We began with a 112-residue nanobody resting against the helical face of its target, a bAvd-like domain-containing protein from Chloroflexota.

Target: MRASSEYIIFPKTHDLVLWLMQTTQHFPRSQRFVMAKRVQDAALDFHDTLIAARKAPAAERERALLRADVALETLRLHLRLCQELHLLTGPQYSHVSALVVEVGKLLGAWRQGKGRRPEVQDHQVTAT

Starting nanobody: EVQLVESGGGLVQAGGSLRLSCVASGITISNKFMAWYRQPPGNERDWVATIGIRSTLYADSVKGRFTVSRDNAKNTLYLQMNSLEPEDTATYYCWDNLENIWGQGTLVTVSS

This is the structural model for those sequences.
Amino acid sequence: MRASSEYIIFPKTHDLVLWLMQTTQHFPRSQRFVMAKRVQDAALDFHDTLIAARKAPAAERERALLRADVALETLRLHLRLCQELHLLTGPQYSHVSALVVEVGKLLGAWRQGKGRRPEVQDHQVTAT
Amino acid sequence: EVQLVESGGGLVQAGGSLRLSCVASGITISNKFMAWYRQPPGNERDWVATIGIRSTLYADSVKGRFTVSRDNAKNTLYLQMNSLEPEDTATYYCWDNLENIWGQGTLVTVSS
């Protein structure tokens, strides 16, 4: 059984998306079609980019993972705005921030695991 | 109505272990986001651990020492705390995110 970042990131992202879908439903009505929707869309878009990266041919996968990274940063910034607008409580923001950080670490590891060894180091690796 | 009741706190020496319980009523905790927070004396409430639908997540300060779990049959959330340190001294609260409901807390004191 292998535990790659590709396989670990999906359960965590599922929980991130679901948590946000549930939590943003409690935003004030004035914000449900503005900030709640922006966050919901950003979370779902991020999840979609991960699916695209998983399905991408090898030649396209690094580009797909870059799009996922951009989507995650977009979500992170929207969540910071939610915190500054007091749409998330302190405890809620602490939790979701920690989860975004964890997902970001897994995405970074996934990008490295697909990764390209630097050309100058090709001679050094035969068994890795 | 919905109620969360923590228990299992107490005085323990550094290096010791405790298991906290949070019994829920009025809701079913299966397939819900549940969390533990703690409030050290004179400080703000800090996130400790979350049990989600498909994963768990831990604060860096407790990773490897604490384990969150749930027993659906008893409708109870647990926090197993091992290798306790004086810095773990706090009132521990369980939290239901969707209902935004807190328990009353259980005090853990870790002596050196």

Residues are numbered sequentially along each chain, not by an antibody scheme. Every structure was a model, and computation alone decided whether binding rose, fell or held.

The binder straddled two helical stretches. Along the first, F33 of CDR1 lay on the target's D15, L18 and W19, CDR2 made hydrogen bonds to K12 and D15, and CDR3 reached W19, Q22 and T23. Along the second, the target's P91, Q92, H95, A98, L99 and E102 met CDR2, CDR3 and the framework residues Y37, W47 and W102.

## Mutant 1: L57→I

The binder's L57, in CDR2, rested on the target's A98, L99 and E102. With isoleucine there, predicted binding was preserved, and we stayed with the starting sequence as the working design. I57 kept the target's L99 and E102 but lost A98, a contact that apparently mattered little.

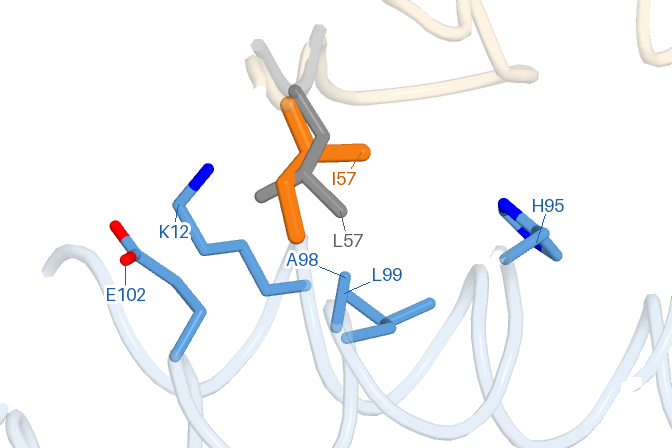
L57→I beside the target's A98, L99 and E102, with the old side chain gray, the new one orange and target residues blue. Dashes in these pictures mark polar contacts in a single prediction; the text counts only contacts that most of the models share.

## Mutant 2: F33→W

The binder's F33 sat against the target's D15, L18 and W19. Tryptophan left the modelled hold on the target far looser. No reliable pose emerged, so we could only suspect that the larger ring did not fit.

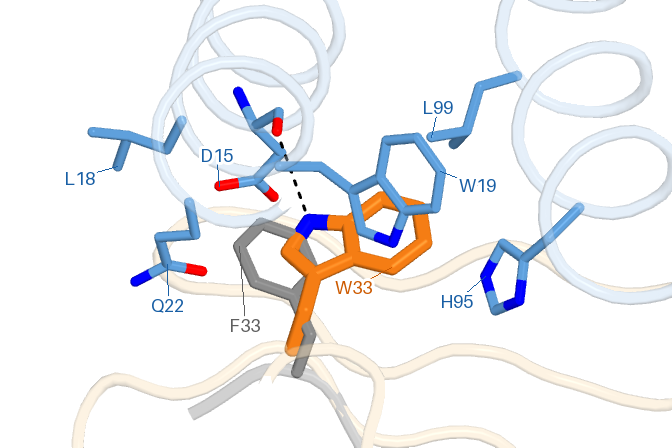
F33→W near the target's D15, L18 and W19.

## Mutant 3: F33→V, G52→K, S55→P

Alongside F33, two CDR2 residues changed: G52, which grazed the target's D15, and S55, which touched K12 and hydrogen-bonded to D15 through both backbone and side chain. Predicted affinity fell steeply, and the binder could not be placed with confidence. Lost ring packing, crowding by lysine or proline's inability to donate hydrogen bonds could each have contributed.

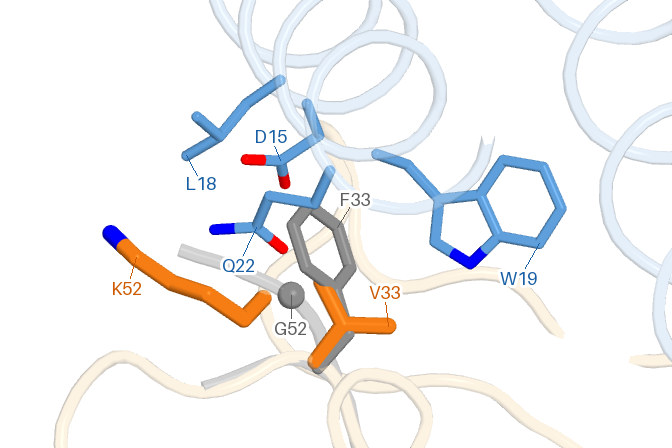
F33→V and G52→K laid onto the earlier pose, near the target's D15, L18 and W19.

## Mutant 4: F33→K, I53→Y, T56→D

Here F33 changed with I53, which touched the target's L18 and bonded to D15 through its backbone, and T56, whose backbone bonded to K12. I'd call this a heavy loser for predicted binding. The pose was again uncertain. Burying lysine's charge against L18 and W19 may have been costly, but the mutations were not separated.

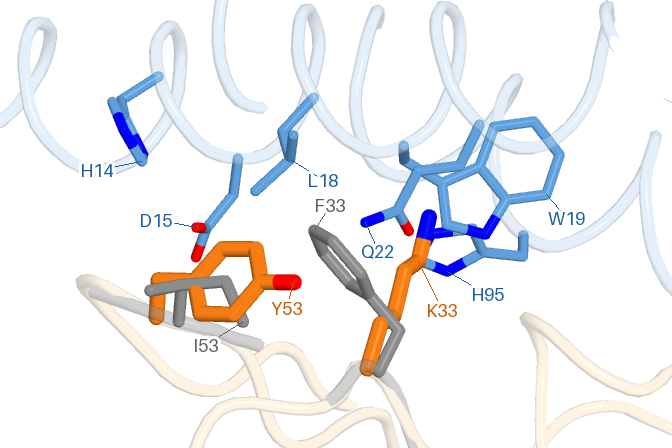
F33→K and I53→Y laid onto the earlier pose, near the target's D15, L18 and W19.

## Mutant 5: I53→P, L57→F, L98→I

In the binder, I53 touched the target's D15 and L18, L57 lay on A98, L99 and E102, and L98 in CDR3 met Q22. Computed binding was enhanced, and this became the working design.

P53 only brushed the target, and the binder's R54 lost contact with P11. But F57 now spanned both stretches, touching the target's K12, D15 and L99, while the binder's I98 reached H26 as well as Q22. Broader packing or a stiffer loop could have helped, though no single mutation could claim the gain.

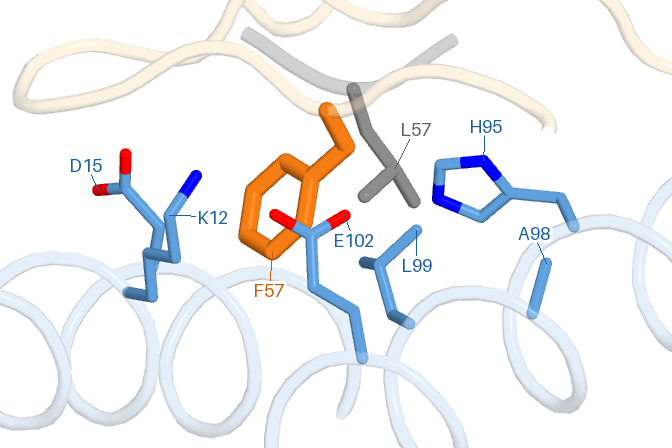
L57→F among the target's K12, D15, A98, L99 and E102.

## Mutant 6: S55→F

The binder's S55 touched the target's K12 and offered D15 both its backbone and its hydroxyl. Phenylalanine left the predicted grip much looser. The ring reached the target's I8, P11 and K12, and the backbone bond survived, but the side-chain bond to D15 was gone. Extra packing seemed a poor trade for a small polar partner beside that carboxylate.

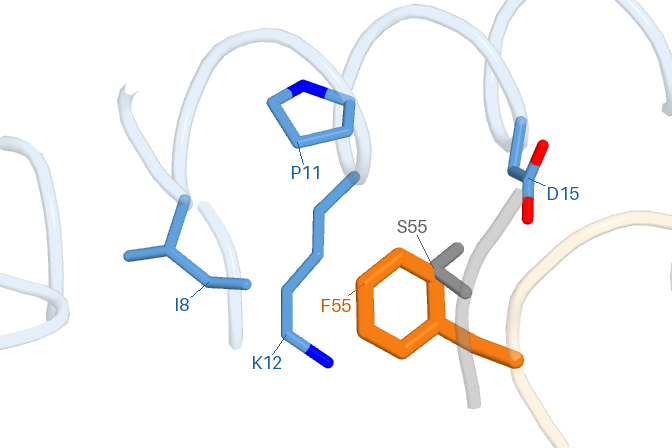
S55→F beside the target's I8, P11, K12 and D15.

## Mutant 7: G52→T, R54→N, F57→V

All three lay in CDR2. G52 skimmed the target's D15, R54 bonded to H14 and, through its backbone, D15, and F57 covered K12, D15 and L99. Modelled affinity dropped sharply.

T52 and N54 each bonded to D15, but the binder's S55 lost its own bonds there and gained one to K12. N54 did not reach the target's H14, and V57 touched only E102. The new bonds probably displaced a better arrangement, with packing lost besides.

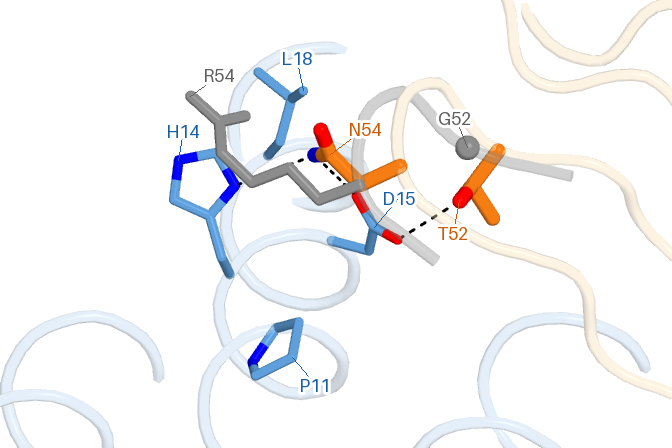
R54→N and G52→T near the target's H14 and D15.

## Mutant 8: F33→R, P53→V, N97→G

The binder's F33 covered the target's D15, L18 and W19, and P53 hardly touched anything. N97, in CDR3, leaned on W19 and bonded to T23 and Q92. I'd call this combination a large predicted loss. With no dependable pose, the cause stayed open, although it removed both side chains lying on W19.

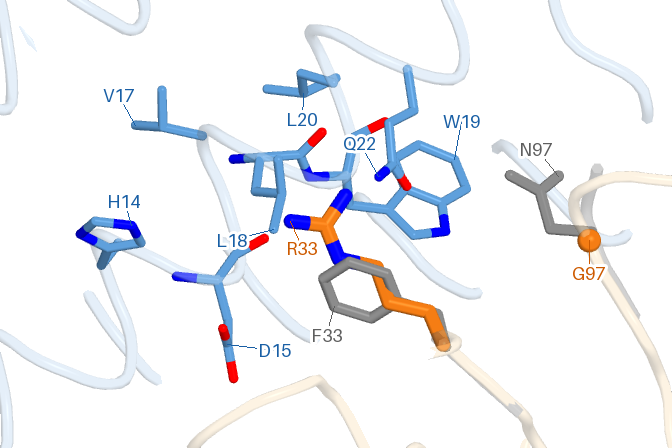
F33→R and N97→G laid onto the earlier pose, near the target's D15, L18 and W19.

## Mutant 9: F33→Y, R54→K, Y58→D

F33 gained a hydroxyl, R54 lay against the target's H14, and Y58 in CDR2 just brushed the target's E102. Predicted binding was greatly diminished.

Y33 kept its packing and added bonds to the target's backbone at D15 and W19. K54 touched P11 and H14 but no longer bonded to H14, the binder's I98 left H26, and D58 put an acid near the target's E102. These contacts did not clearly explain so large a fall.

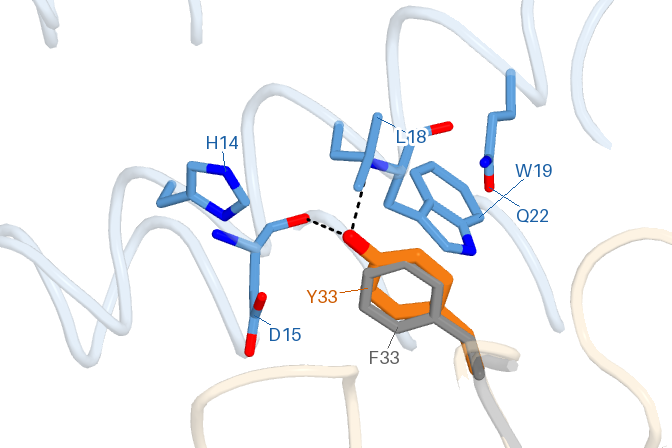
F33→Y against the target's D15, L18 and W19.

## Mutant 10: G52→A, W95→F

The binder's G52 had only a glancing contact with the target's D15, while its W95, in CDR3, lay on P91 and Q92. The pair left the computed hold tighter and was carried into the working design.

A52 now pressed on D15, which F57 no longer touched, and F95 kept only P91. The binder's N97 traded its side-chain bonds to T23 and Q92 for one to the target's H95 and a backbone bond to Q92. The gain came even though the binder's K63 approached the target's like-charged K105. Perhaps the methyl filled a gap while the smaller ring let CDR3 settle, but neither mutation was tested alone.

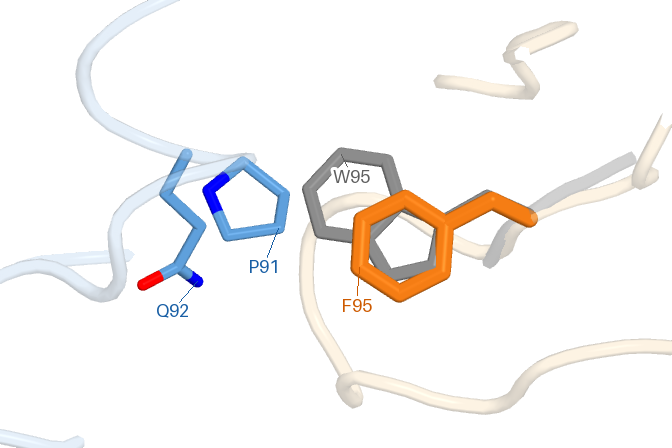
W95→F beside the target's P91 and Q92.

## Mutant 11: I98→T

The binder's I98 now rested on the target's W19 and Q22. With threonine there, predicted affinity plunged. T98 made no lasting contact, and its neighbour N97 lost both its packing on W19 and its backbone bond to Q92. A sizeable hydrophobic side chain probably anchored this part of CDR3.

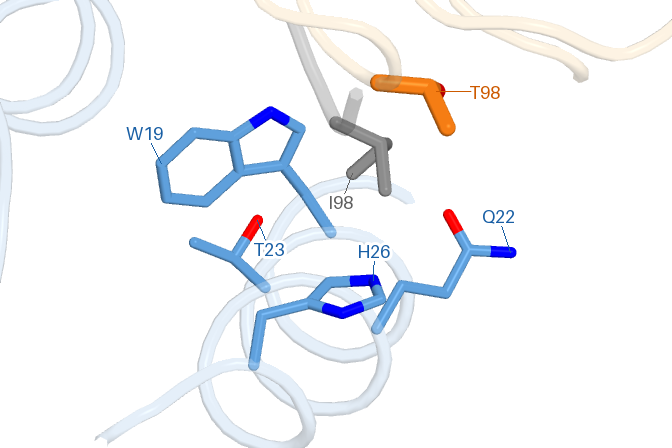
I98→T near the target's W19 and Q22.

## Mutant 12: F33→L, T50→Y, N97→G

Besides F33, this changed T50 in CDR2, which touched and bonded to the target's H95, and N97, which engaged the target's W19, Q92 and H95. I'd call it a big loser for modelled binding.

The pose shifted. L33 lay on the target's W19 and H95, Y50 met L99, G97 kept only the backbone bond to Q92, and R54 lost its bond to H14. Giving up both bonds to the target's H95 may have added to the cost of replacing F33.

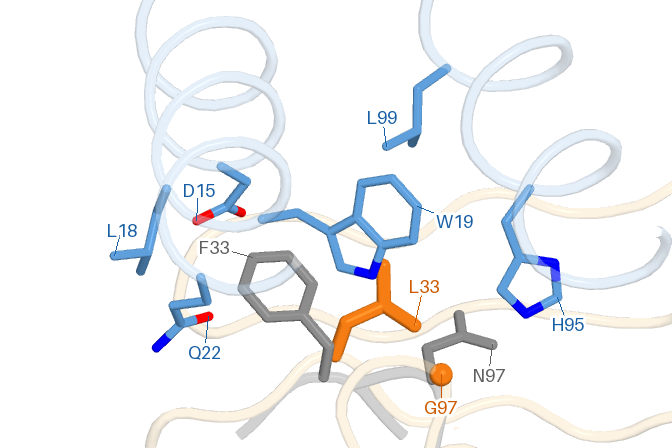
F33→L and N97→G near the target's L18, W19 and H95.

## Mutant 13: N97→T

The binder's N97 lay against the target's W19 and H95, bonding to H95 and, through its backbone, Q92. With threonine, predicted binding was enhanced, and we had a new working design.

T97 kept the packing and the backbone bond, but its side chain bonded to W19 instead. Elsewhere, the binder's Y37 bonded to the target's S94, K63 formed a salt bridge with E102, and N100 touched T89, while W47 left H95. A compact side chain with both a methyl and a hydroxyl apparently suited the space between the two rings.

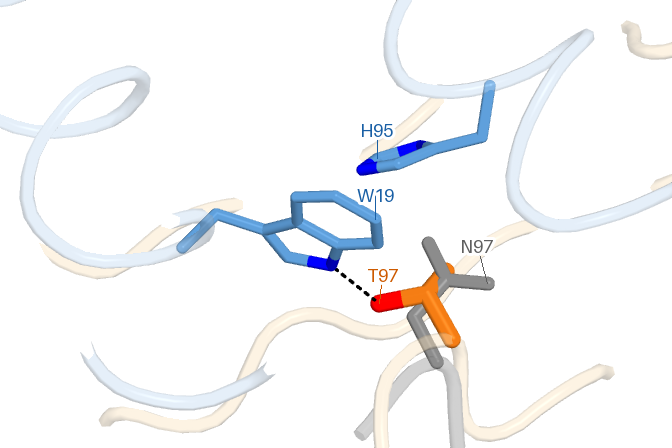
N97→T beside the target's W19 and H95.

## Mutant 14: S55→P

This time S55, still touching the target's K12 and bonded to D15, became proline on its own. The predicted hold was looser. P55 lay on P11, K12 and D15, but both its bonds to D15 vanished, as did the backbone bond from the binder's T56 to K12. As with phenylalanine, packing seemed unable to replace serine's hydrogen bonding, although the smaller proline cost less.

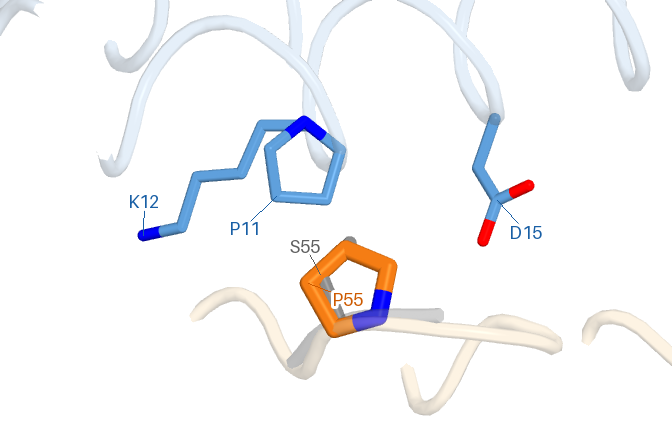
S55→P beside the target's P11, K12 and D15.

## Mutant 15: T50→K, S55→Y, F95→L

The binder's T50 bonded to the target's H95, S55 bonded to D15, and F95 sat on P91. Computed affinity fell a long way, and no trustworthy pose remained. An aromatic ring at position 55 had fared badly before, but the other mutations could have shared the blame.

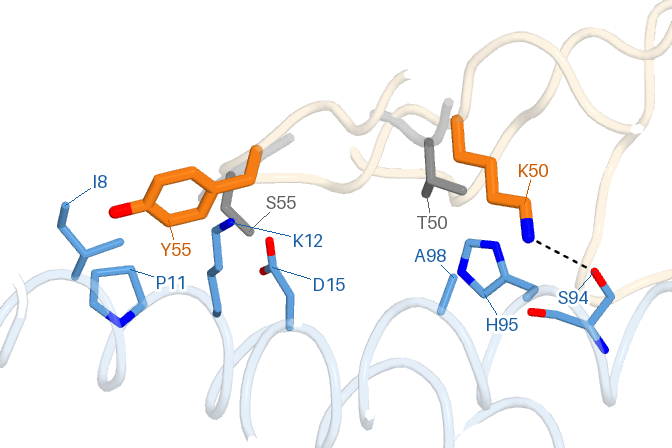
S55→Y and T50→K near the target's K12, D15 and H95.

## Mutant 16: T50→S

The binder's T50 both touched the target's H95 and hydrogen-bonded to it. I'd call serine neutral for predicted binding, and the working design kept threonine. S50 lost the packing but held the bond, and the binder's I98 picked up the target's T23. The hydroxyl seemed to matter more than the methyl.

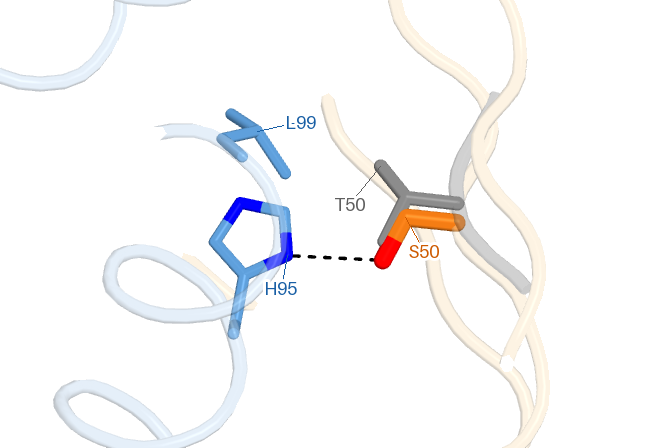
T50→S near the target's H95 and L99.

## What the predictions favored

The best design was mutant 13, carrying G52→A, I53→P, L57→F, W95→F, N97→T and L98→I. It was predicted to bind far better than the start, with a confidently modelled interface.

Final nanobody: EVQLVESGGGLVQAGGSLRLSCVASGITISNKFMAWYRQPPGNERDWVATIAPRSTFYADSVKGRFTVSRDNAKNTLYLQMNSLEPEDTATYYCFDTIENIWGQGTLVTVSS

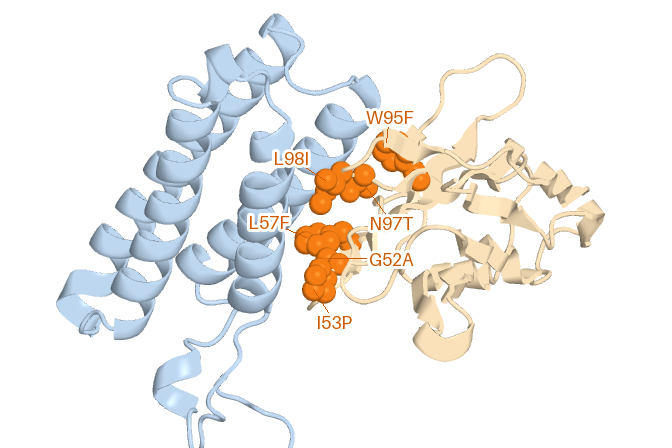
The final complex, with the target pale blue, the binder pale orange and the side chains changed from the start as orange spheres.

Around the target's L18, W19 and Q22, the predictions favored well-fitted packing: phenylalanine at binder position 33, threonine at 97 and a hydrophobic residue such as isoleucine at 98. Every replacement of F33 fared badly, though only tryptophan was tested alone.

Around the target's K12, H14 and D15, they favored an intact CDR2 hydrogen-bond network, with serine at 55 and arginine retained at 54. The target's H95 was served by a small hydroxyl side chain at binder position 50. A52, P53, F57 and F95 were favored only as parts of combinations. In the final model, the binder's Y37, F95 and W102 gathered on the target's P91, while its D60 and K63 paired with the target's K105 and E102.

The predictions argued against enlarging F33, shrinking I98 to a polar residue, or giving up S55's bonds to the target's D15 for more packing.